Interviewer: An aspartate in a target loop meets both chains of our antibody Fv. The target is a DUF6998 domain-containing protein from Actinomycetota, possibly just one domain of it: MPTGELLAGYAATLAELRARGVLRTANAPAGDYGEWLVARAFGVELEANSAKSYDLVLDDGRRVQVKTRVVSDPPRNGQLQTSVFRSWGFDLAGLVLLREEDYHVVRAVLLPRDVVQQRARRSEHVNGASLQMTPELLRDPAAEDVTERLRQAALRG

The starting design is: VH: QVQLVQSGAEVKKPGSSVKVSCKASGGSSRIGAVSWVRQAPGQGLEWMGRIIPVTGKANYAQKFQGRVTITADESTSTAYMELSSLRSEDTAVYYCASFTLSIRPYVSLLDIWGQGTMVTVSS VL: DIQMTQSPSSLSASVGDRVTITCRASQGGKINVAWYQQKPGKAPKLLIYDNSKLHTGVPSRFSGSGSGTDFTFTISSLQPEDIATYYCQQSDSKHFTFGGGTKVEIK

Predicted complex (target, then binder):
Amino acid sequence: MPTGELLAGYAATLAELRARGVLRTANAPAGDYGEWLVARAFGVELEANSAKSYDLVLDDGRRVQVKTRVVSDPPRNGQLQTSVFRSWGFDLAGLVLLREEDYHVVRAVLLPRDVVQQRARRSEHVNGASLQMTPELLRDPAAEDVTERLRQAALRG
Amino acid sequence: QVQLVQSGAEVKKPGSSVKVSCKASGGSSRIGAVSWVRQAPGQGLEWMGRIIPVTGKANYAQKFQGRVTITADESTSTAYMELSSLRSEDTAVYYCASFTLSIRPYVSLLDIWGQGTMVTVSS
Amino acid sequence: DIQMTQSPSSLSASVGDRVTITCRASQGGKINVAWYQQKPGKAPKLLIYDNSKLHTGVPSRFSGSGSGTDFTFTISSLQPEDIATYYCQQSDSKHFTFGGGTKVEIK
Repeated sequence: MPTGELLAGYAATLAELRARGVLRTANAPAGDYGEWLVARAFGVELEANSAKSYDLVLDDGRRVQVKTRVVSDPPRNGQLQTSVFRSWGFDLAGLVLLREEDYHVVRAVLLPRDVVQQRARRSEHVNGASLQMTPELLRDPAAEDVTERLRQAALRG
Repeated sequence: QVQLVQSGAEVKKPGSSVKVSCKASGGSSRIGAVSWVRQAPGQGLEWMGRIIPVTGKANYAQKFQGRVTITADESTSTAYMELSSLRSEDTAVYYCASFTLSIRPYVSLLDIWGQGTMVTVSS
Repeated sequence: DIQMTQSPSSLSASVGDRVTITCRASQGGKINVAWYQQKPGKAPKLLIYDNSKLHTGVPSRFSGSGSGTDFTFTISSLQPEDIATYYCQQSDSKHFTFGGGTKVEIK
């Protein structure tokens, strides 16, 4: 199959997922999908304002910023690093790992902002900090494992 | 230590409305959803509804649906409960109640209570 | 809305007695129950949350148990300062419901 036909199929798939409300952008789908999964798992709506430092609010009032990564087994270099946290106006980070072959939820946790601030590393040439989503981080005692909740949300489709 | 401070007692006539305020002050921790709970003299606790201040989203007990409006002003850390079409059986102490948001997963509970606001409805 | 049926409505017991109060939810499922103590003229005070967890500073003679639709609150050895009305409360993330209350007195 020619490369252009593959890209057209990819674009058509993204358009269908946007029509279903799973994706909100034309970008690579992992981030939008991770946000959608967390919102669906907790029965809440995503926040419409992209300028906010959080993606959704739980029913108790906790603000969640979702970070999603697509990983191989074993992870290749750089795959576990989140995009930067530019502000701390959230209560929980929702950390989601997707399997690169099929976007199956490998692991998902809710991690308190204070732990994120403690563990994140500041980059000198971007205004922000990032996490490495290592097994050790994801086993932090303060982390709430929500893997099965997200897997169930994915099945309901 | 977060405190919830409510507006003062009110005396109202039947058919009117009352609006009670609840201001969160002290401490550095955010609080979660704010509930309103009333208690008529000699009676039990009755949950009326709650609001999530950051979204403005409210849920009400079926009994009060249509008569109660709960709002919040996040800039002033204040929630409001307005009860309309007052009747004598609405005479009660009205409490606001909430909780500090946890760093860890938590179960919804009400561990911070306002001092209560007496509302008396009489001719 | 889920209804919470609390019993008994009142009880009288001696200092040192074991006191048991029950609540039954009208619907099963994932219900988290909290228990509150209220003394006259005061706001309620949280004692037990998440069915069985003791709130900070609450004496260990207070306990909670139960799951599904049936929940129990126990004072293992009643003390004079435990004279109060006790309430159960359920939450399902969006709605709270209180039981009718149990007035506890010393005979």

How do they meet?

Designer: That aspartate, D59, contacts HC R50, HC I52, LC S93 and LC K94. HC and LC mark the binder's heavy and light chains, each numbered sequentially; unmarked residues are the target's. All structures and binding effects here are computed, not measured, and may be mistaken.

Interviewer: What comes of HC R to E at position 30 with Y to N at position 106?

Designer: HC R30 forms a salt bridge with D91 and lies against the like-charged R63, while HC Y106 grazes D60 and R62. Computed binding goes down sharply, and no reliable pose emerges. Glutamate may repel D91, but the two replacements aren't separated.

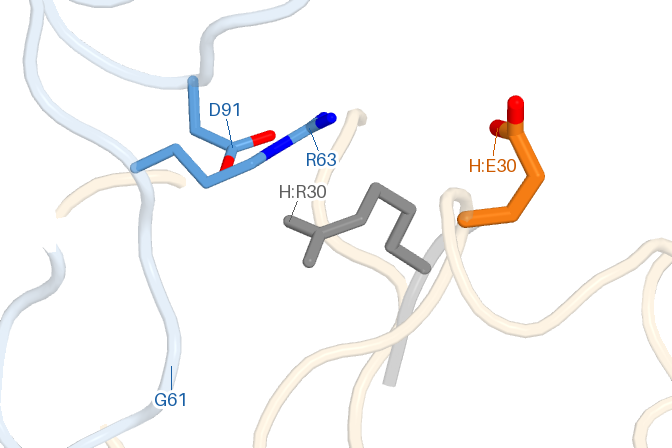
HC R to E at position 30, with the old side chain gray, the new one orange, and target G61, R63 and D91 blue. In every panel, a dashed line is a polar contact in that particular model; the discussion ignores those that don't recur across predictions.

Interviewer: And HC T to N at position 55?

Designer: The threonine, in CDR-H2, rests against V57. This is a predicted gain, and the variant becomes the current lead. Asparagine keeps that contact and adds a hydrogen bond to E47, probably because its amide reaches farther than the hydroxyl.

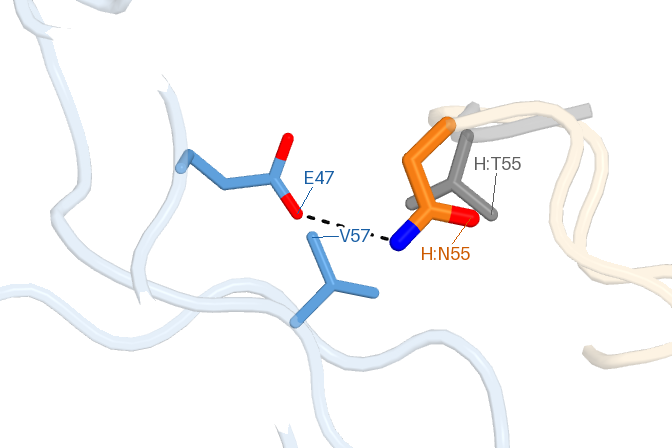
HC T to N at position 55, beside target E47 and V57.

Interviewer: What about HC R to P at position 104?

Designer: This CDR-H3 arginine has no stable partner. Replacing it is predicted to be harmless, and the current lead stays. Proline only brushes R62, so apparently little is lost or added.

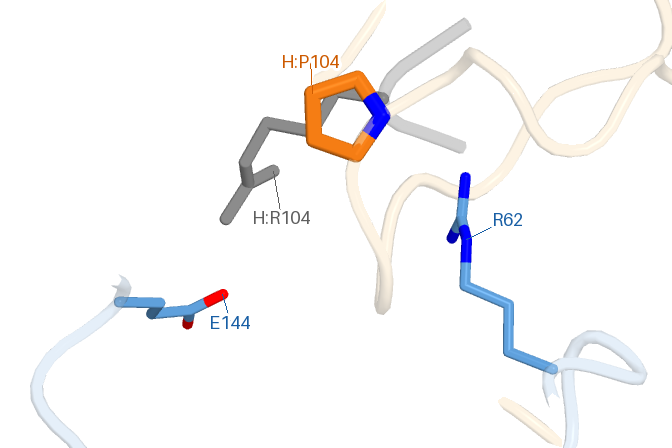
HC R to P at position 104, with target R62 and E144.

Interviewer: Suppose we combine HC A to H at position 33 and V to W at position 54?

Designer: HC A33 shares a backbone hydrogen bond with D60, and HC V54 sits against V57 and R63. The predicted loss is large. Without a trustworthy pose, I can only suspect that one or both rings crowd the interface.

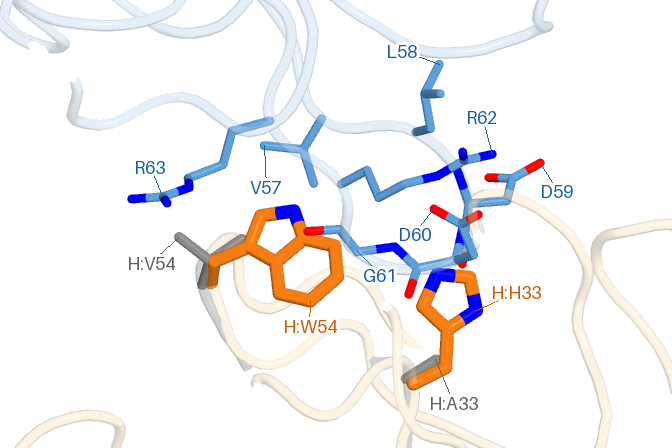
HC A to H at position 33 and V to W at position 54, overlaid on the earlier pose by target V57 through R63.

Interviewer: How about HC R to E at position 30 with LC S to N at position 93?

Designer: The arginine pairs with D91, and the CDR-L3 serine hydrogen-bonds to D59. This variant is far inferior by the score. HC E30 finds no lasting contact, LC N93 touches D59 without bonding, and HC R50 loses its bond to D59's backbone. Charge reversal again looks suspect, though either replacement could contribute.

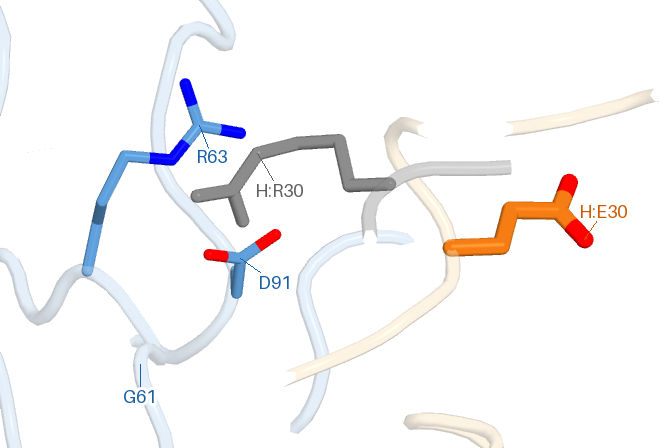
HC R to E at position 30, near target G61, R63 and D91.

Interviewer: What happens with HC F to Q at position 99 and L to S at position 101?

Designer: In CDR-H3, the phenylalanine leans on D60 and the leucine on G61 and R62. Computed binding holds level, so neither replacement is kept. Both new residues only skim the target, while HC A33's backbone bond and HC R50's salt bridge to D59 disappear. The contacts don't explain this tolerance.

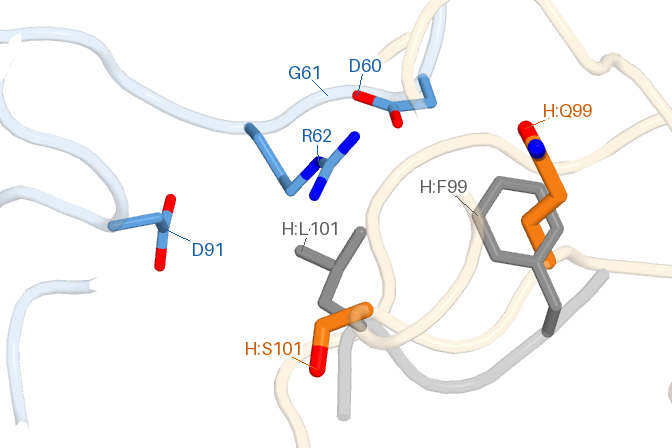
HC F to Q at position 99 and L to S at position 101, with target D60, G61 and R62.

Interviewer: And HC R to Q at position 104?

Designer: The arginine still lacks a steady contact. The variant ties by the score and isn't adopted. Glutamine's backbone bonds to R62, HC P105 meets E144 and HC Y106 meets D60, so extra contacts needn't mean a predicted gain.

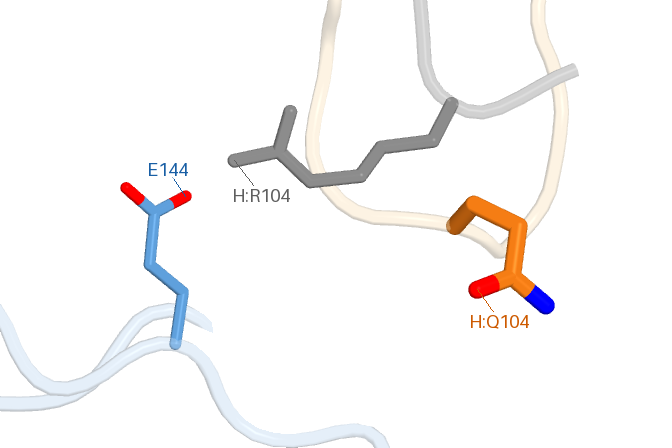
HC R to Q at position 104, with target E144.

Interviewer: Take HC R to Q at position 50 with V to F at position 54.

Designer: In CDR-H2, the arginine engages both D59's charge and its backbone, and the valine touches V57 and R63. The pair is computed to be strongly unfavorable. Glutamine keeps only the backbone bond. Phenylalanine adds contact with G61, but the links from HC N55 to E47, HC K57 to E45 and LC S93 to D59 break. Lost charge, added bulk or both may be responsible.

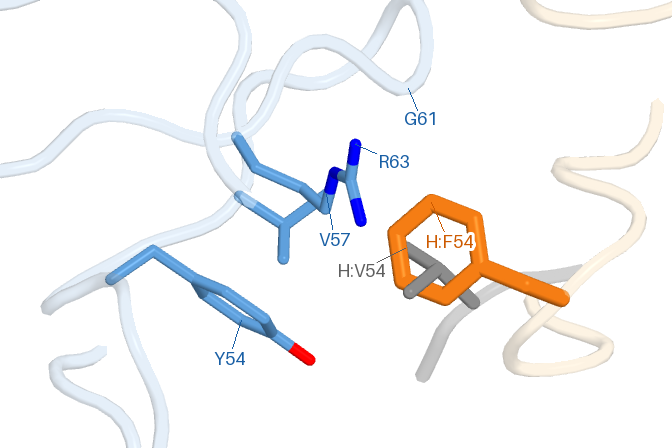
HC V to F at position 54, among target Y54, V57, G61 and R63.

Interviewer: What does LC S to N at position 93 do alone?

Designer: The serine touches and hydrogen-bonds to D59. Its replacement is predicted to be harmless, though it isn't kept. Asparagine stays against D59 without the bond, and HC R50's bond to that backbone goes too. This points to HC E30, alone or in combination, as the likely trouble in their earlier pairing.

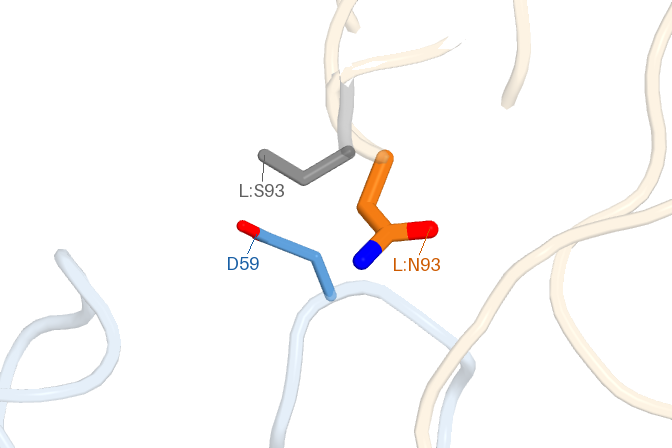
LC S to N at position 93, beside target D59.

Interviewer: And HC R to N at position 30 with N to S at position 55?

Designer: The old residues engage D91 and E47, respectively. Computed binding goes down steeply, leaving no dependable pose. Shorter, neutral side chains may miss both acids, but I can't divide the blame.

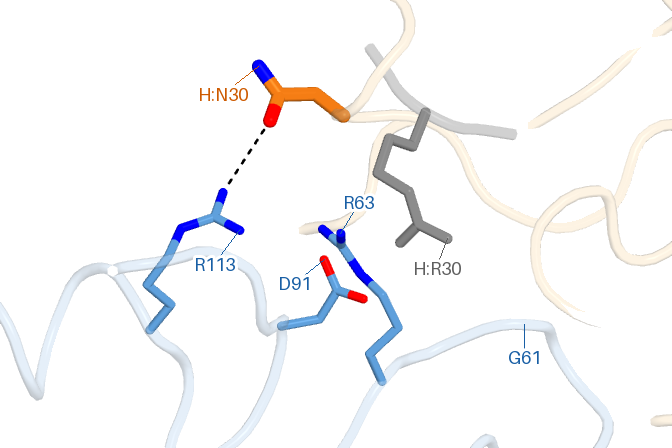
HC R to N at position 30, with target G61, R63, D91 and R113.

Interviewer: What about LC K to E at position 94?

Designer: This CDR-L3 lysine forms a salt bridge with D59 and bonds to G43's backbone. The replacement is predicted to be very harmful. Glutamate has no steady partner, and the links from HC K57 to E45 and LC S93 to D59 vanish. D59 probably repels the new acid, unsettling other contacts.

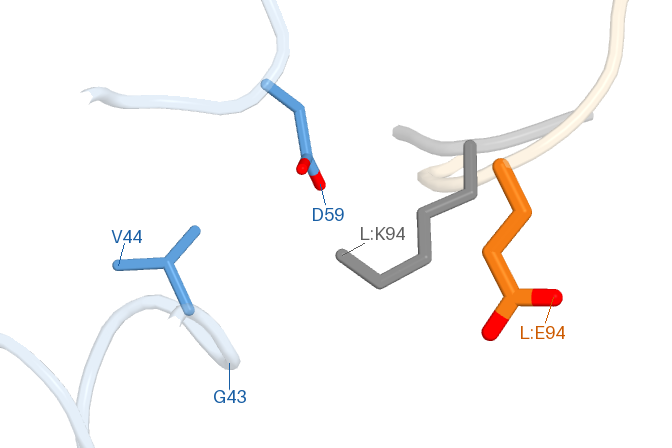
LC K to E at position 94, near target G43, V44 and D59.

Interviewer: How about HC F to K at position 99 with P to V at position 105?

Designer: The phenylalanine rests on D60, and the proline just grazes D60 and R62. Computed binding goes up, making this the current lead. Lysine forms a salt bridge with D60, despite R62 nearby. Valine nestles against the hydrophobic F42, L58 and L110, and its backbone bonds to E144. Charge pairing and nonpolar burial may both help, but neither replacement is isolated.

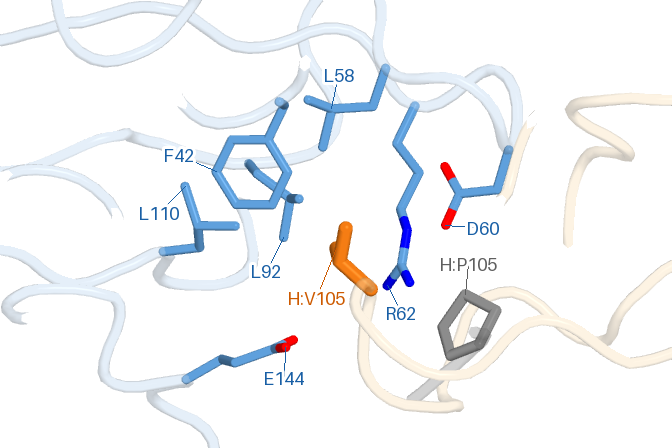
HC P to V at position 105, with the old binder overlaid on the new pose, by target F42, L58, L110 and E144.

Interviewer: And HC R to K at position 104?

Designer: The arginine now bonds to the backbones of P141, A142 and A143 and lies against E144. There is neither a predicted gain nor a loss, so it stays. Lysine retains the A143 and E144 contacts, suggesting the other bonds are dispensable.

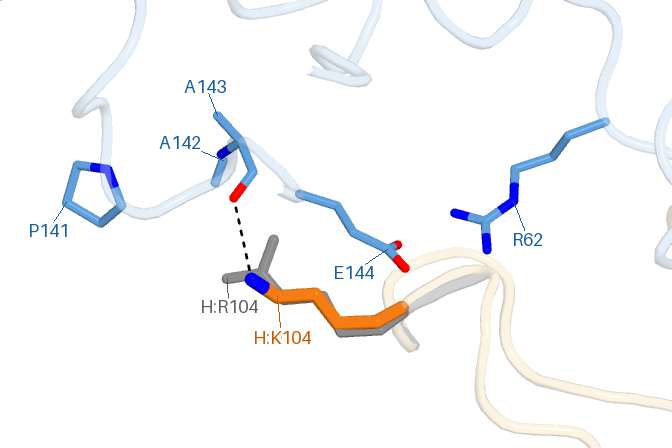
HC R to K at position 104, with target R62 and P141 through E144.

Interviewer: What follows from HC L to F at position 101?

Designer: The leucine touches D60 and R62, and its backbone bonds to R62. The replacement is computed to be neutral and isn't carried forward. Phenylalanine preserves the R62 contacts and reaches D91, so there seems to be room for a ring but little reward.

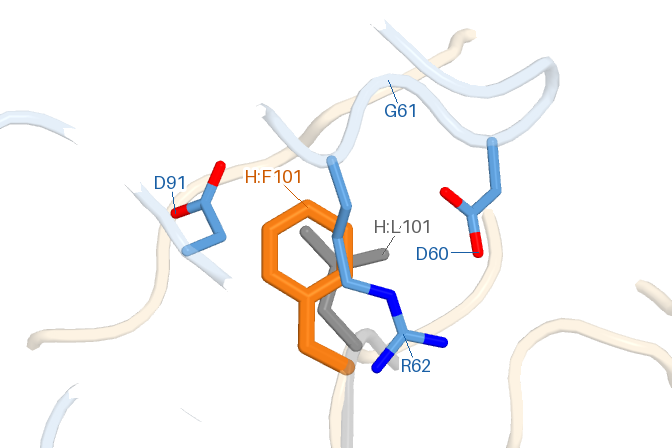
HC L to F at position 101, among target D60, G61, R62 and D91.

Interviewer: Consider HC R to Y at position 50 with LC S to N at position 93.

Designer: Both old residues hydrogen-bond to D59. The result is a large predicted loss. Both new ones scarcely reach it, and HC R30 and HC A33 shed contacts, although HC N55 and HC R104 gain some. Since the LC replacement alone is tolerated in an earlier lead, the HC one is the likelier cause.

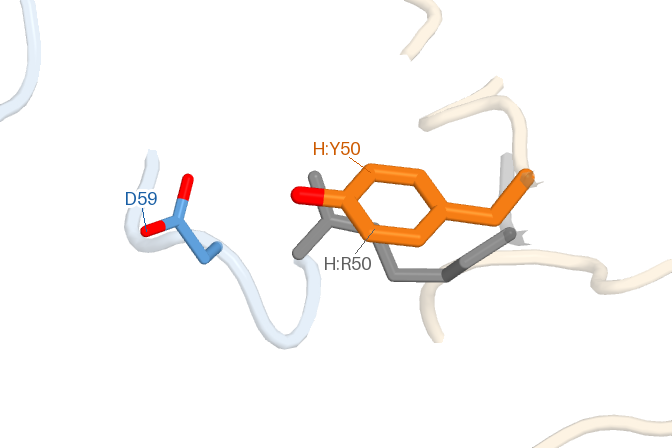
HC R to Y at position 50, beside target D59.

Interviewer: And HC L to Q at position 101?

Designer: The leucine again lies against D60 and R62. Computed binding hardly moves, and the current lead stands. Glutamine keeps the R62 contacts and bonds to D60's backbone, while HC R30 packs less against D91. A backbone bond needs no particular side chain, which may explain some of this tolerance.

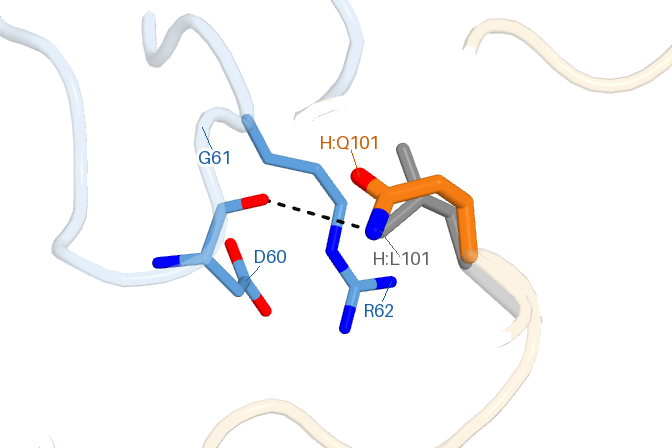
HC L to Q at position 101, with target D60, G61 and R62.

Interviewer: What about HC A to R at position 33 with S to Q at position 102?

Designer: The alanine sits against D60, bonded backbone to backbone, and the serine brushes R62. Together the replacements are computed to be highly unfavorable, with no credible pose. Arginine, like histidine earlier, may be too large at HC position 33, though neither appears alone.

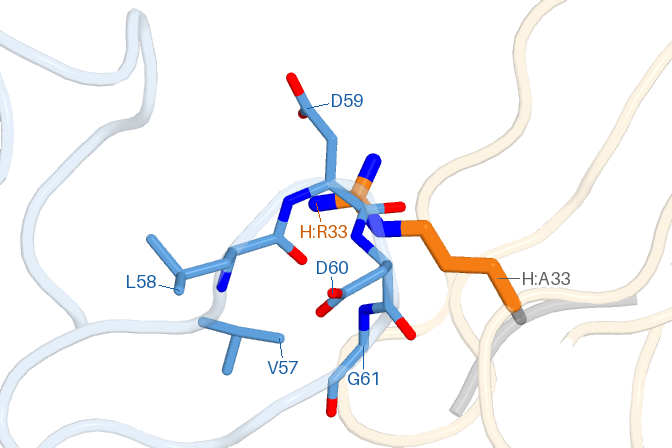
HC A to R at position 33, overlaid on the earlier pose by target V57 through G61.

Interviewer: Which design comes out best overall?

Designer: The one carrying HC T to N at position 55, F to K at position 99 and P to V at position 105. It is far superior to the start by the score, with a confidently predicted interface: VH: QVQLVQSGAEVKKPGSSVKVSCKASGGSSRIGAVSWVRQAPGQGLEWMGRIIPVNGKANYAQKFQGRVTITADESTSTAYMELSSLRSEDTAVYYCASKTLSIRVYVSLLDIWGQGTMVTVSS VL: DIQMTQSPSSLSASVGDRVTITCRASQGGKINVAWYQQKPGKAPKLLIYDNSKLHTGVPSRFSGSGSGTDFTFTISSLQPEDIATYYCQQSDSKHFTFGGGTKVEIK

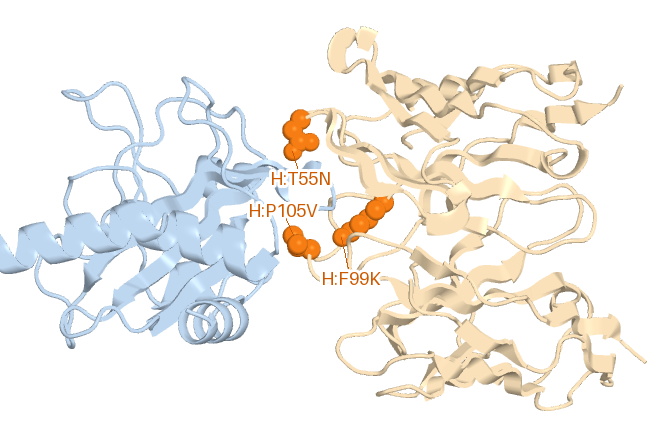
The whole final complex, with the target pale blue, the binder pale orange, and side chains that differ from the start as orange spheres.

Interviewer: So what does this target want from a binder?

Designer: The predictions favor positive side chains facing its acidic loops: HC R30 at D91, HC R50 and LC K94 at D59, HC K99 at D60 and HC K57 at E45. They also favor an amide at HC position 55 for E47 and, alongside HC K99, a compact hydrophobic residue at HC position 105 for F42, L58 and L110.

HC positions 101 and 104 and LC position 93 appear tolerant. The clearest thing to avoid is an acid at LC position 94. On the less direct evidence of paired replacements, the predictions also favor keeping both HC R30 and HC R50, and avoiding bulky side chains at HC positions 33 and 54.